# Edits to a minibinder against the copper chaperone CopZ

The target is the bacterial copper chaperone CopZ.

Target sequence: MTNKTLQLEGMTCPTCVLKIEKLLKKTKGIEESEVLYNSGRVKVGFDEETVSIDDISAAIEQLGYRVVSVK

Starting binder sequence: SPEEKAEYIKTTKEFVALGLENVKDENIRADLRALRKMAEDGKDLEGIMDAADKTLDKIQHAPGVKKLSELEALFQRIFALFRALQ

Predicted starting complex, target first:
């Protein structure tokens, strides 16, 4: 299992957390996830054989949030 | 820098102290006490940041919390110091 933290820009509303949580719950290969609203960070644990960090980042950006960095 | 780490830990403890003075919810108070222990240990800087974030989120959804703006300002100082330490 691979763990990454994505720094987002634009997570400024209460519904942002719910949208991201729903996206992550329905994405196959994500085993753990946590949205950290006050710092604008998303932490994911995932199976690289099933999903890539690039796929996760792209899905978040389709919701309208910019992924500034991945660590 | 050792000075930035010390300020990070100090500011985190200030956040906890203000939270314990102004938050009545016992679950949130338990989270604040746990955060204090993490700050006293001083070993898991990312864990401290994550715990502070989650605790503030709970405080923001609790009714009638006094000095919420001050708690949010302390959080932003903690986050700025965390970024400087990375």
């Amino acid at each position: 299992m691979t763990n990454k933290t994505l720094q987002l820009e634009g997570m400024t509303c209460p519904t942002c957390v719910l949208k991201i949580e729903k996206l992550l719950k329905k994405t196959k290969g994500i085993e753990e996830s946590e949205v950290l609203y006050n710092s604008g960070r998303v932490k994911v644990g995932f199976d690289e054989e099933t999903v890539s960090i690039d796929d996760i980042s792209a899905a978040i950006e389709q919701l309208g949030y910019r992924v500034v960095s991945v660590k | 820098s050792p000075e930035e780490k010390a300020e990070y830990i100090k500011t985190t403890k200030e956040f906890v102290a203000l939270g314990l003075e102004n938050v009545k919810d016992e679950n949130i108070r338990a989270d604040l006490r746990a955060l204090r222990k993490m700050a006293e240990d001083g070993k898991d800087l990312e864990g401290i940041m994550d715990a502070a974030d989650k605790t503030l989120d709970k405080i923001q959804h609790a009714p009638g919390v006094k000095k919420l703006s001050e708690l949010e300002a302390l959080f932003q100082r903690i986050f700025a110091l965390f970024r400087a330490l990375q």

None of these binders was made or assayed, and all structures and binding effects are computed predictions.

## Lys13 to Leu

Changing binder lysine 13 to leucine leaves predicted binding about the same. This helix 1 position makes no lasting contact with CopZ as either residue, which may explain why losing the charge matters little. The starting design remains the template, the best design so far and the basis for the next variant.

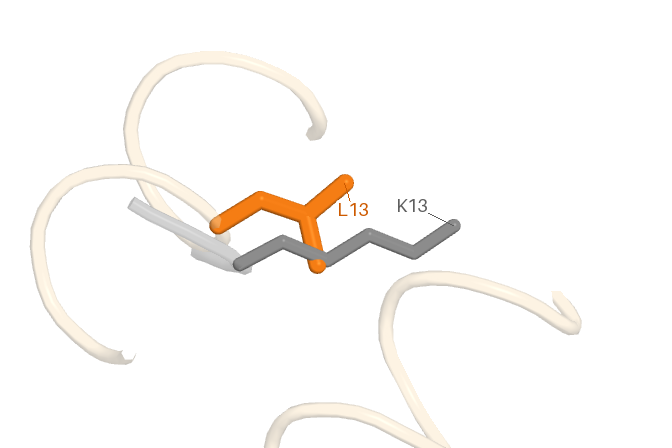
Lysine 13 (gray) to leucine (orange), with no target residue, otherwise blue, near enough to draw. Only one of the repeated predictions is pictured each time, with dashes for its possible hydrogen bonds; the text goes by what most predictions agree on, which may be fewer bonds.

## Glu4 to Val, Glu26 to Gln, Glu46 to Gln

The variant combining glutamate 4 to valine, glutamate 26 to glutamine and glutamate 46 to glutamine is predicted to bind more tightly. Positions 4 and 26, in helices 1 and 2, do not engage the target before or after. In helix 3, Glu46 gives up a salt bridge to target Lys43, and Gln46 only grazes target Arg41. These contacts do not explain the gain. All three edits enter the template.

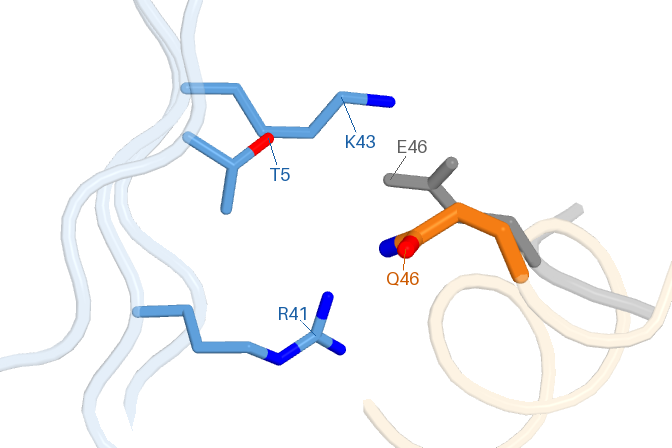
Glutamate 46 to glutamine, with target Thr5, Arg41 and Lys43.

## Arg36 to Lys, Glu72 to Lys, Gln76 to Lys

With arginine 36 to lysine, glutamate 72 to lysine and glutamine 76 to lysine, the binder is predicted to bind more weakly. None of the new lysines holds a target contact. Helix 4 loses the faint contact of Gln76 with target Asn38, while binder Asp53 gains a hydrogen bond to that residue. Neither change clearly accounts for the decline, and the template is kept.

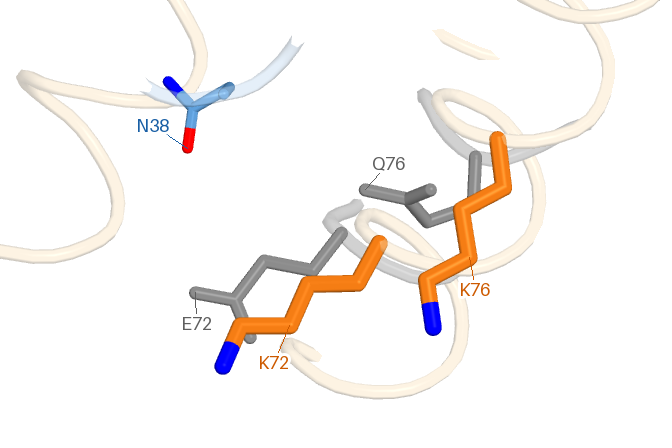
Glutamine 76 and glutamate 72 to lysine, with target Asn38.

## Asp53 to Thr

The single edit aspartate 53 to threonine gives a variant predicted to bind far more weakly, with no reliable placement on CopZ. In the template, Asp53 of helix 3 rests against target Leu36 and Asn38 and forms hydrogen bonds to the backbone of Asn38 and Ser39 and to the Ser39 side chain. A carboxylate can accept several such bonds at once, and neutral, branched threonine probably cannot reproduce the arrangement. Asp53 stays.

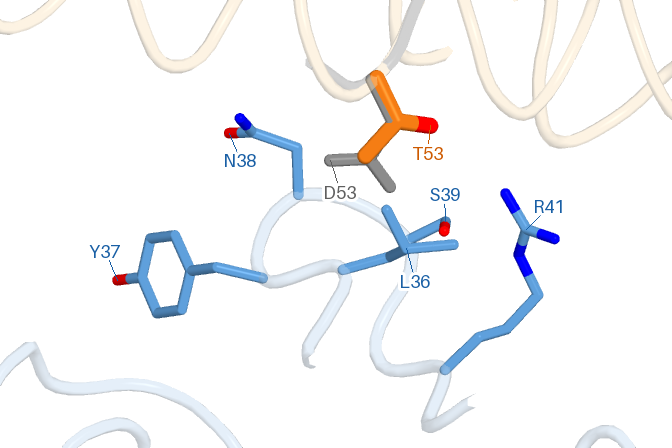
Aspartate 53 to threonine, overlaid on the template pose, with target Leu36, Asn38 and Ser39.

## Met49 to Arg, Asp50 to Gln, Asp53 to Thr

Much weaker binding is predicted for methionine 49 to arginine, aspartate 50 to glutamine and aspartate 53 to threonine together. No dependable complex emerges. Template Asp50 forms salt bridges with target Arg41 and Lys43, which glutamine cannot do, and Arg49 would put positive charge near target Arg41. Both could hurt, but Thr53 alone already causes a large loss. The edits are dropped.

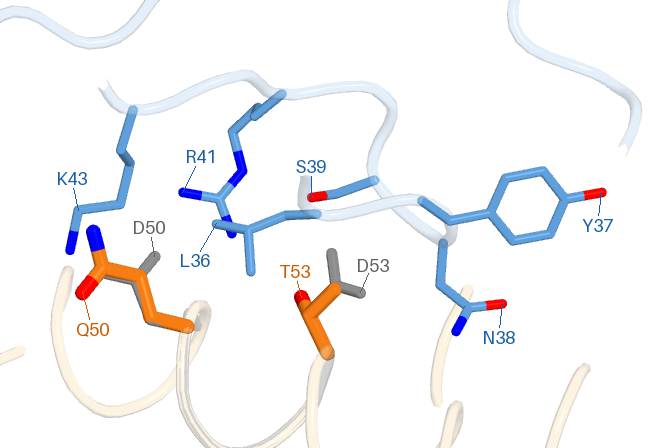
Aspartate 53 to threonine and aspartate 50 to glutamine on the template pose, with target Asn38, Ser39, Arg41 and Lys43.

## Gln46 to Glu, Lys54 to Arg, Arg83 to Lys

Glutamine 46 to glutamate, lysine 54 to arginine and arginine 83 to lysine yield a variant predicted to bind more tightly. Glu46 recovers its salt bridge to target Lys43, and binder Asp50 now also lies against that lysine. Arg54 keeps the salt bridge to target Glu34, though without the packing that Lys54 has against Glu34 and Leu36. Position 83 stays out of contact.

Restored charge pairing is a plausible contributor, but no variant isolates it, and the earlier gain came with its removal. This variant becomes the template.

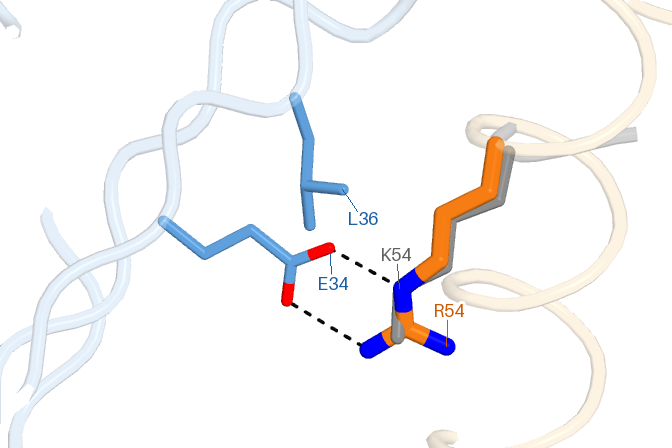
Lysine 54 to arginine, with target Glu34 and Leu36.

## Leu56 to Phe, Asp57 to Leu, Phe75 to Asp

A binder carrying leucine 56 to phenylalanine, aspartate 57 to leucine and phenylalanine 75 to aspartate is predicted to bind far more weakly. Its position on CopZ is uncertain. In the template, Leu56 and Phe75 both sit against target Asn38, Phe75 also covers Ser39, and Asp57 is marginal. Added bulk at 56 and a charge replacing the ring at 75 may disrupt this packing. The template stands.

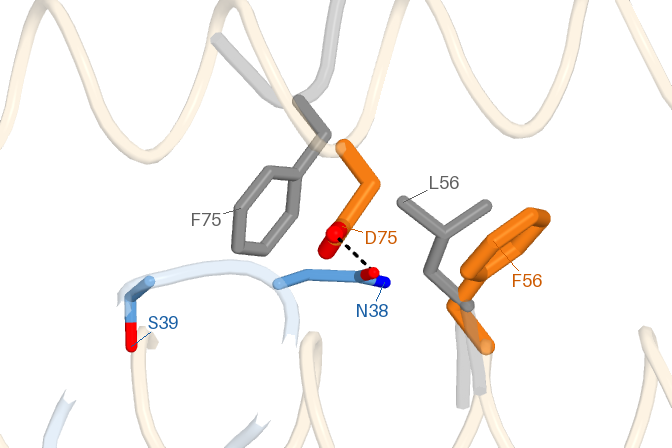
Phenylalanine 75 to aspartate and leucine 56 to phenylalanine, with target Asn38 and Ser39.

## Asp53 to Thr, Phe75 to Tyr, Phe79 to Gln

Combining aspartate 53 to threonine, phenylalanine 75 to tyrosine and phenylalanine 79 to glutamine sharply weakens predicted binding and leaves no credible pose. Both helix 4 phenylalanines of the template contact target Ser39, and both replacements are more polar. Their effect cannot be separated from that of Thr53, and none of the edits is kept.

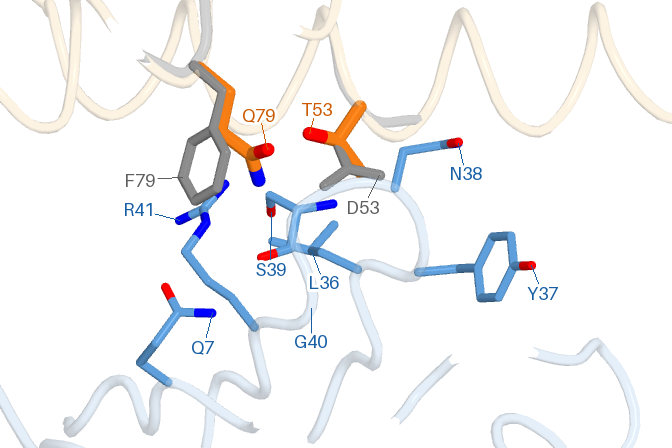
Aspartate 53 to threonine and phenylalanine 79 to glutamine on the template pose, with target Leu36, Asn38 and Ser39.

## Asp53 to Ser, Leu56 to Tyr, Phe79 to Pro

The variant with aspartate 53 to serine, leucine 56 to tyrosine and phenylalanine 79 to proline is predicted to bind much more weakly, without a well-defined complex. Serine is probably too short to replace the hydrogen bonds of Asp53, and tyrosine may crowd target Asn38. Proline removes the ring next to target Ser39 and could distort helix 4. The template is unchanged.

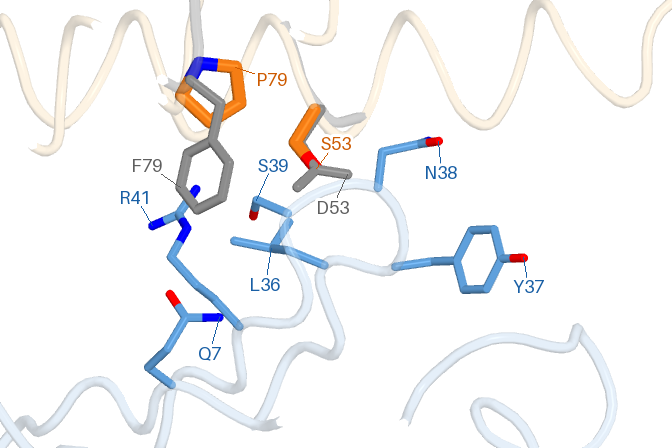
Aspartate 53 to serine and phenylalanine 79 to proline on the template pose, with target Leu36, Asn38 and Ser39.

## His61 to Lys

After the edit histidine 61 to lysine, the binder is predicted to bind more tightly. Neither side chain at this helix 3 position has a persistent target partner, so the contacts offer no explanation. Lysine generally favors helices more than histidine does and might stabilize the one bearing most of the interface. Lys61 joins the template.

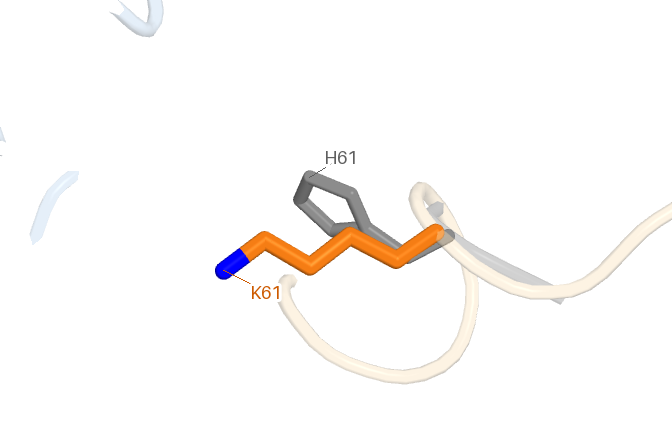
Histidine 61 to lysine, with no target residue near enough to draw.

## Glu46 to His, Asp53 to Phe, Gln76 to Glu

Predicted binding is far weaker with glutamate 46 to histidine, aspartate 53 to phenylalanine and glutamine 76 to glutamate. The variant cannot be placed with confidence. A phenyl ring cannot make the hydrogen bonds of Asp53, and histidine lacks the negative charge that pairs with target Lys43. Gln76 only brushes target Asn38, so it has less contact to lose. The edits are discarded.

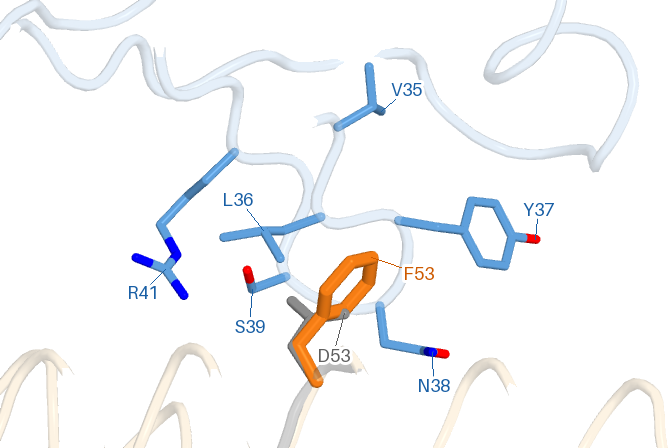
Aspartate 53 to phenylalanine on the template pose, with target Leu36, Asn38 and Ser39.

## Glu21 to Lys, Arg54 to Lys, Arg77 to Lys

Glutamate 21 to lysine, arginine 54 to lysine and arginine 77 to lysine produce a variant predicted to bind far more weakly. Like Arg54 in the current template, Lys54 lies against target Glu34 and forms a salt bridge with it, and it adds contact with target Leu36. Positions 21 and 77, in helices 1 and 4, have no stable target contact either way. The contacts leave the loss unexplained, and no single edit can be blamed. The template is retained.

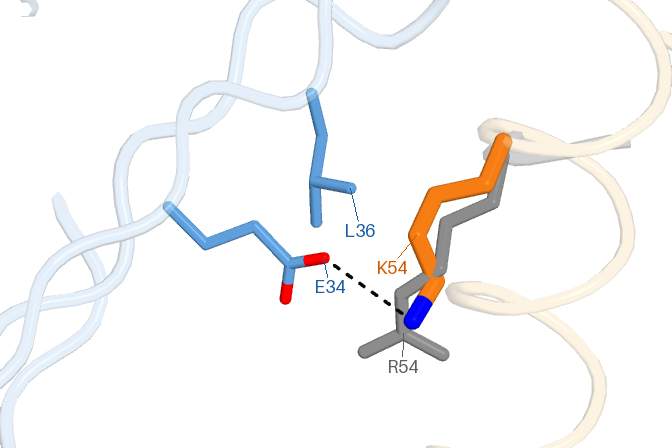
Arginine 54 to lysine, with target Glu34 and Leu36.

## Met49 to Tyr, Asp53 to Tyr, Asp57 to Gln

With methionine 49 to tyrosine, aspartate 53 to tyrosine and aspartate 57 to glutamine, the binder is predicted to bind much more weakly and has no settled pose. Template Met49 skims target Arg41, and Asp57 skims target Tyr37 and Asn38. The likelier cause is therefore at position 53, where a bulky ring replaces the compact hydrogen bond acceptor. Nothing is carried forward.

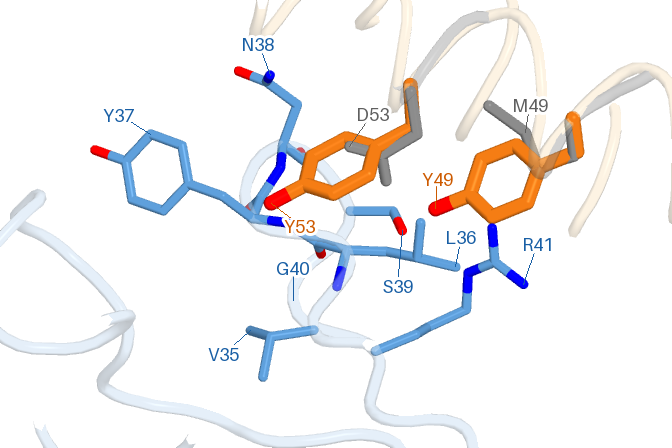
Aspartate 53 and methionine 49 to tyrosine on the template pose, with target Asn38, Ser39 and Arg41.

## Asp53 to Trp, Arg54 to Phe, Phe75 to His

A large fall in predicted binding follows aspartate 53 to tryptophan, arginine 54 to phenylalanine and phenylalanine 75 to histidine. No trustworthy complex results. The edits remove the carboxylate that binds target Asn38 and Ser39, eliminate the charge opposite target Glu34, and make a packing ring more polar. Aromatic bulk appears to be a poor substitute for these polar contacts. The template stays as it is.

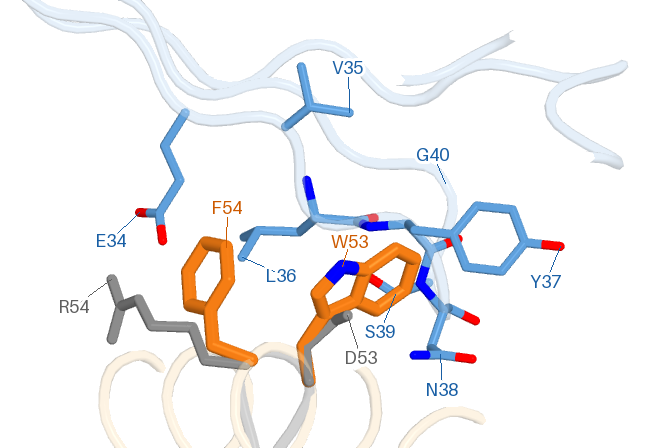
Aspartate 53 to tryptophan and arginine 54 to phenylalanine on the template pose, with target Glu34, Leu36, Asn38 and Ser39.

## Leu56 to Asn

Changing only leucine 56 to asparagine gives a binder predicted to bind far more weakly, with no reliable orientation on the target. Leu56 provides a nonpolar surface against target Asn38. Asparagine is similar in size but polar and less suited to a helix, so it may weaken that packing or helix 3 itself. A polar target residue does not necessarily call for a polar partner. Leu56 is kept.

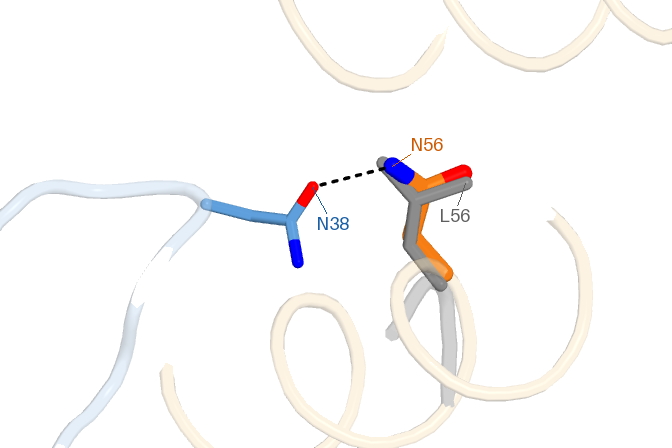
Leucine 56 to asparagine, with target Asn38.

## Asp50 to Leu, Leu56 to Phe, Gln76 to Lys

Aspartate 50 to leucine, leucine 56 to phenylalanine and glutamine 76 to lysine together are predicted to weaken binding greatly, leaving the pose unresolved. Leucine cannot form the salt bridges of Asp50 with target Arg41 and Lys43, and Phe56 may fit poorly beside target Asn38. Phe56 and Lys76 also occur in earlier variants with weaker predicted binding, but never alone. The edits are not adopted.

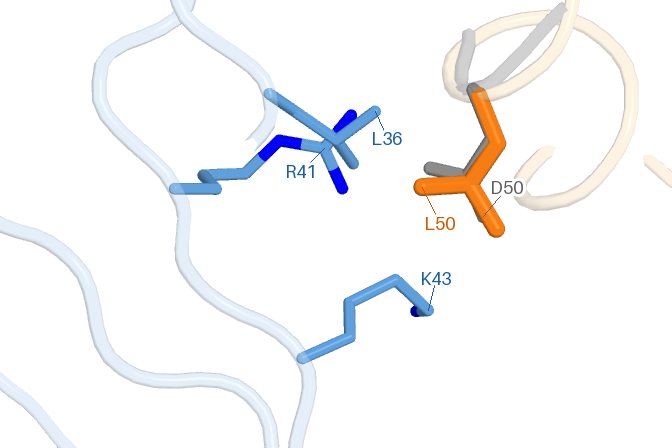
Aspartate 50 to leucine on the template pose, with target Leu36, Arg41 and Lys43.

## Met49 to Glu, Leu56 to Tyr, Phe75 to His

The variant bearing methionine 49 to glutamate, leucine 56 to tyrosine and phenylalanine 75 to histidine is predicted to bind much more weakly. It lacks a convincing pose despite retaining Asp53. Glu49 could in principle pair with target Arg41, but any benefit seems outweighed, perhaps by disturbed packing around target Asn38 and Ser39. The template is left intact.

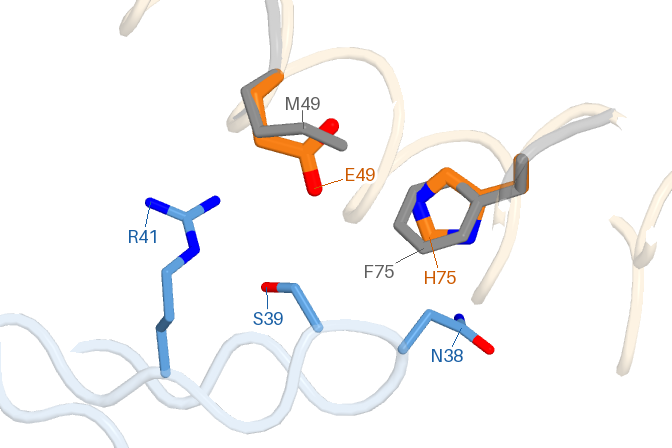
Phenylalanine 75 to histidine and methionine 49 to glutamate, with target Asn38, Ser39 and Arg41.

## The resulting design and what the predictions favor

The best design is the template established by histidine 61 to lysine. It differs from the start at Val4, Gln26, Arg54, Lys61 and Lys83, and is predicted to bind far more tightly, with a confidently modelled interface. Of these five residues, only Arg54 steadily contacts CopZ, so direct contacts explain little of the gain.

Final binder sequence: SPEVKAEYIKTTKEFVALGLENVKDQNIRADLRALRKMAEDGKDLEGIMDAADRTLDKIQKAPGVKKLSELEALFQRIFALFKALQ

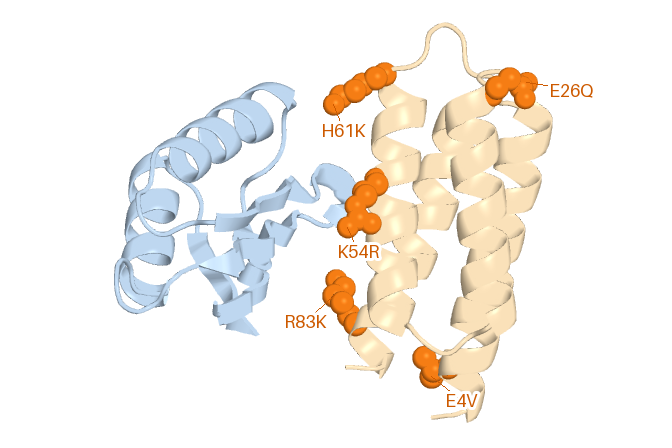
The final complex, with CopZ pale blue, the binder pale orange and side chains that differ from the start as orange spheres.

The predictions favor a binder that surrounds target Asn38 and Ser39 using helices 3 and 4. At the center is an aspartate at binder position 53, whose carboxylate takes hydrogen bonds from their backbone and the serine hydroxyl. Nonpolar Leu56, Phe75 and Phe79 supply the surrounding packing, and Gln60, which is never edited, adds a hydrogen bond to target Asn38. Along the neighboring target strands, complementary charges appear favored: binder Glu46 with Lys43, Asp50 with Arg41 and Lys43, and Arg54 with Glu34.

The clearest changes to avoid are replacing Asp53 and making position 56 polar, since a single edit at either site causes a large predicted loss. Aromatic residues at 56, polar residues at 75 or 79, proline at 79 and loss of the charge at 50 also appear disfavored, although that evidence comes only from combined edits.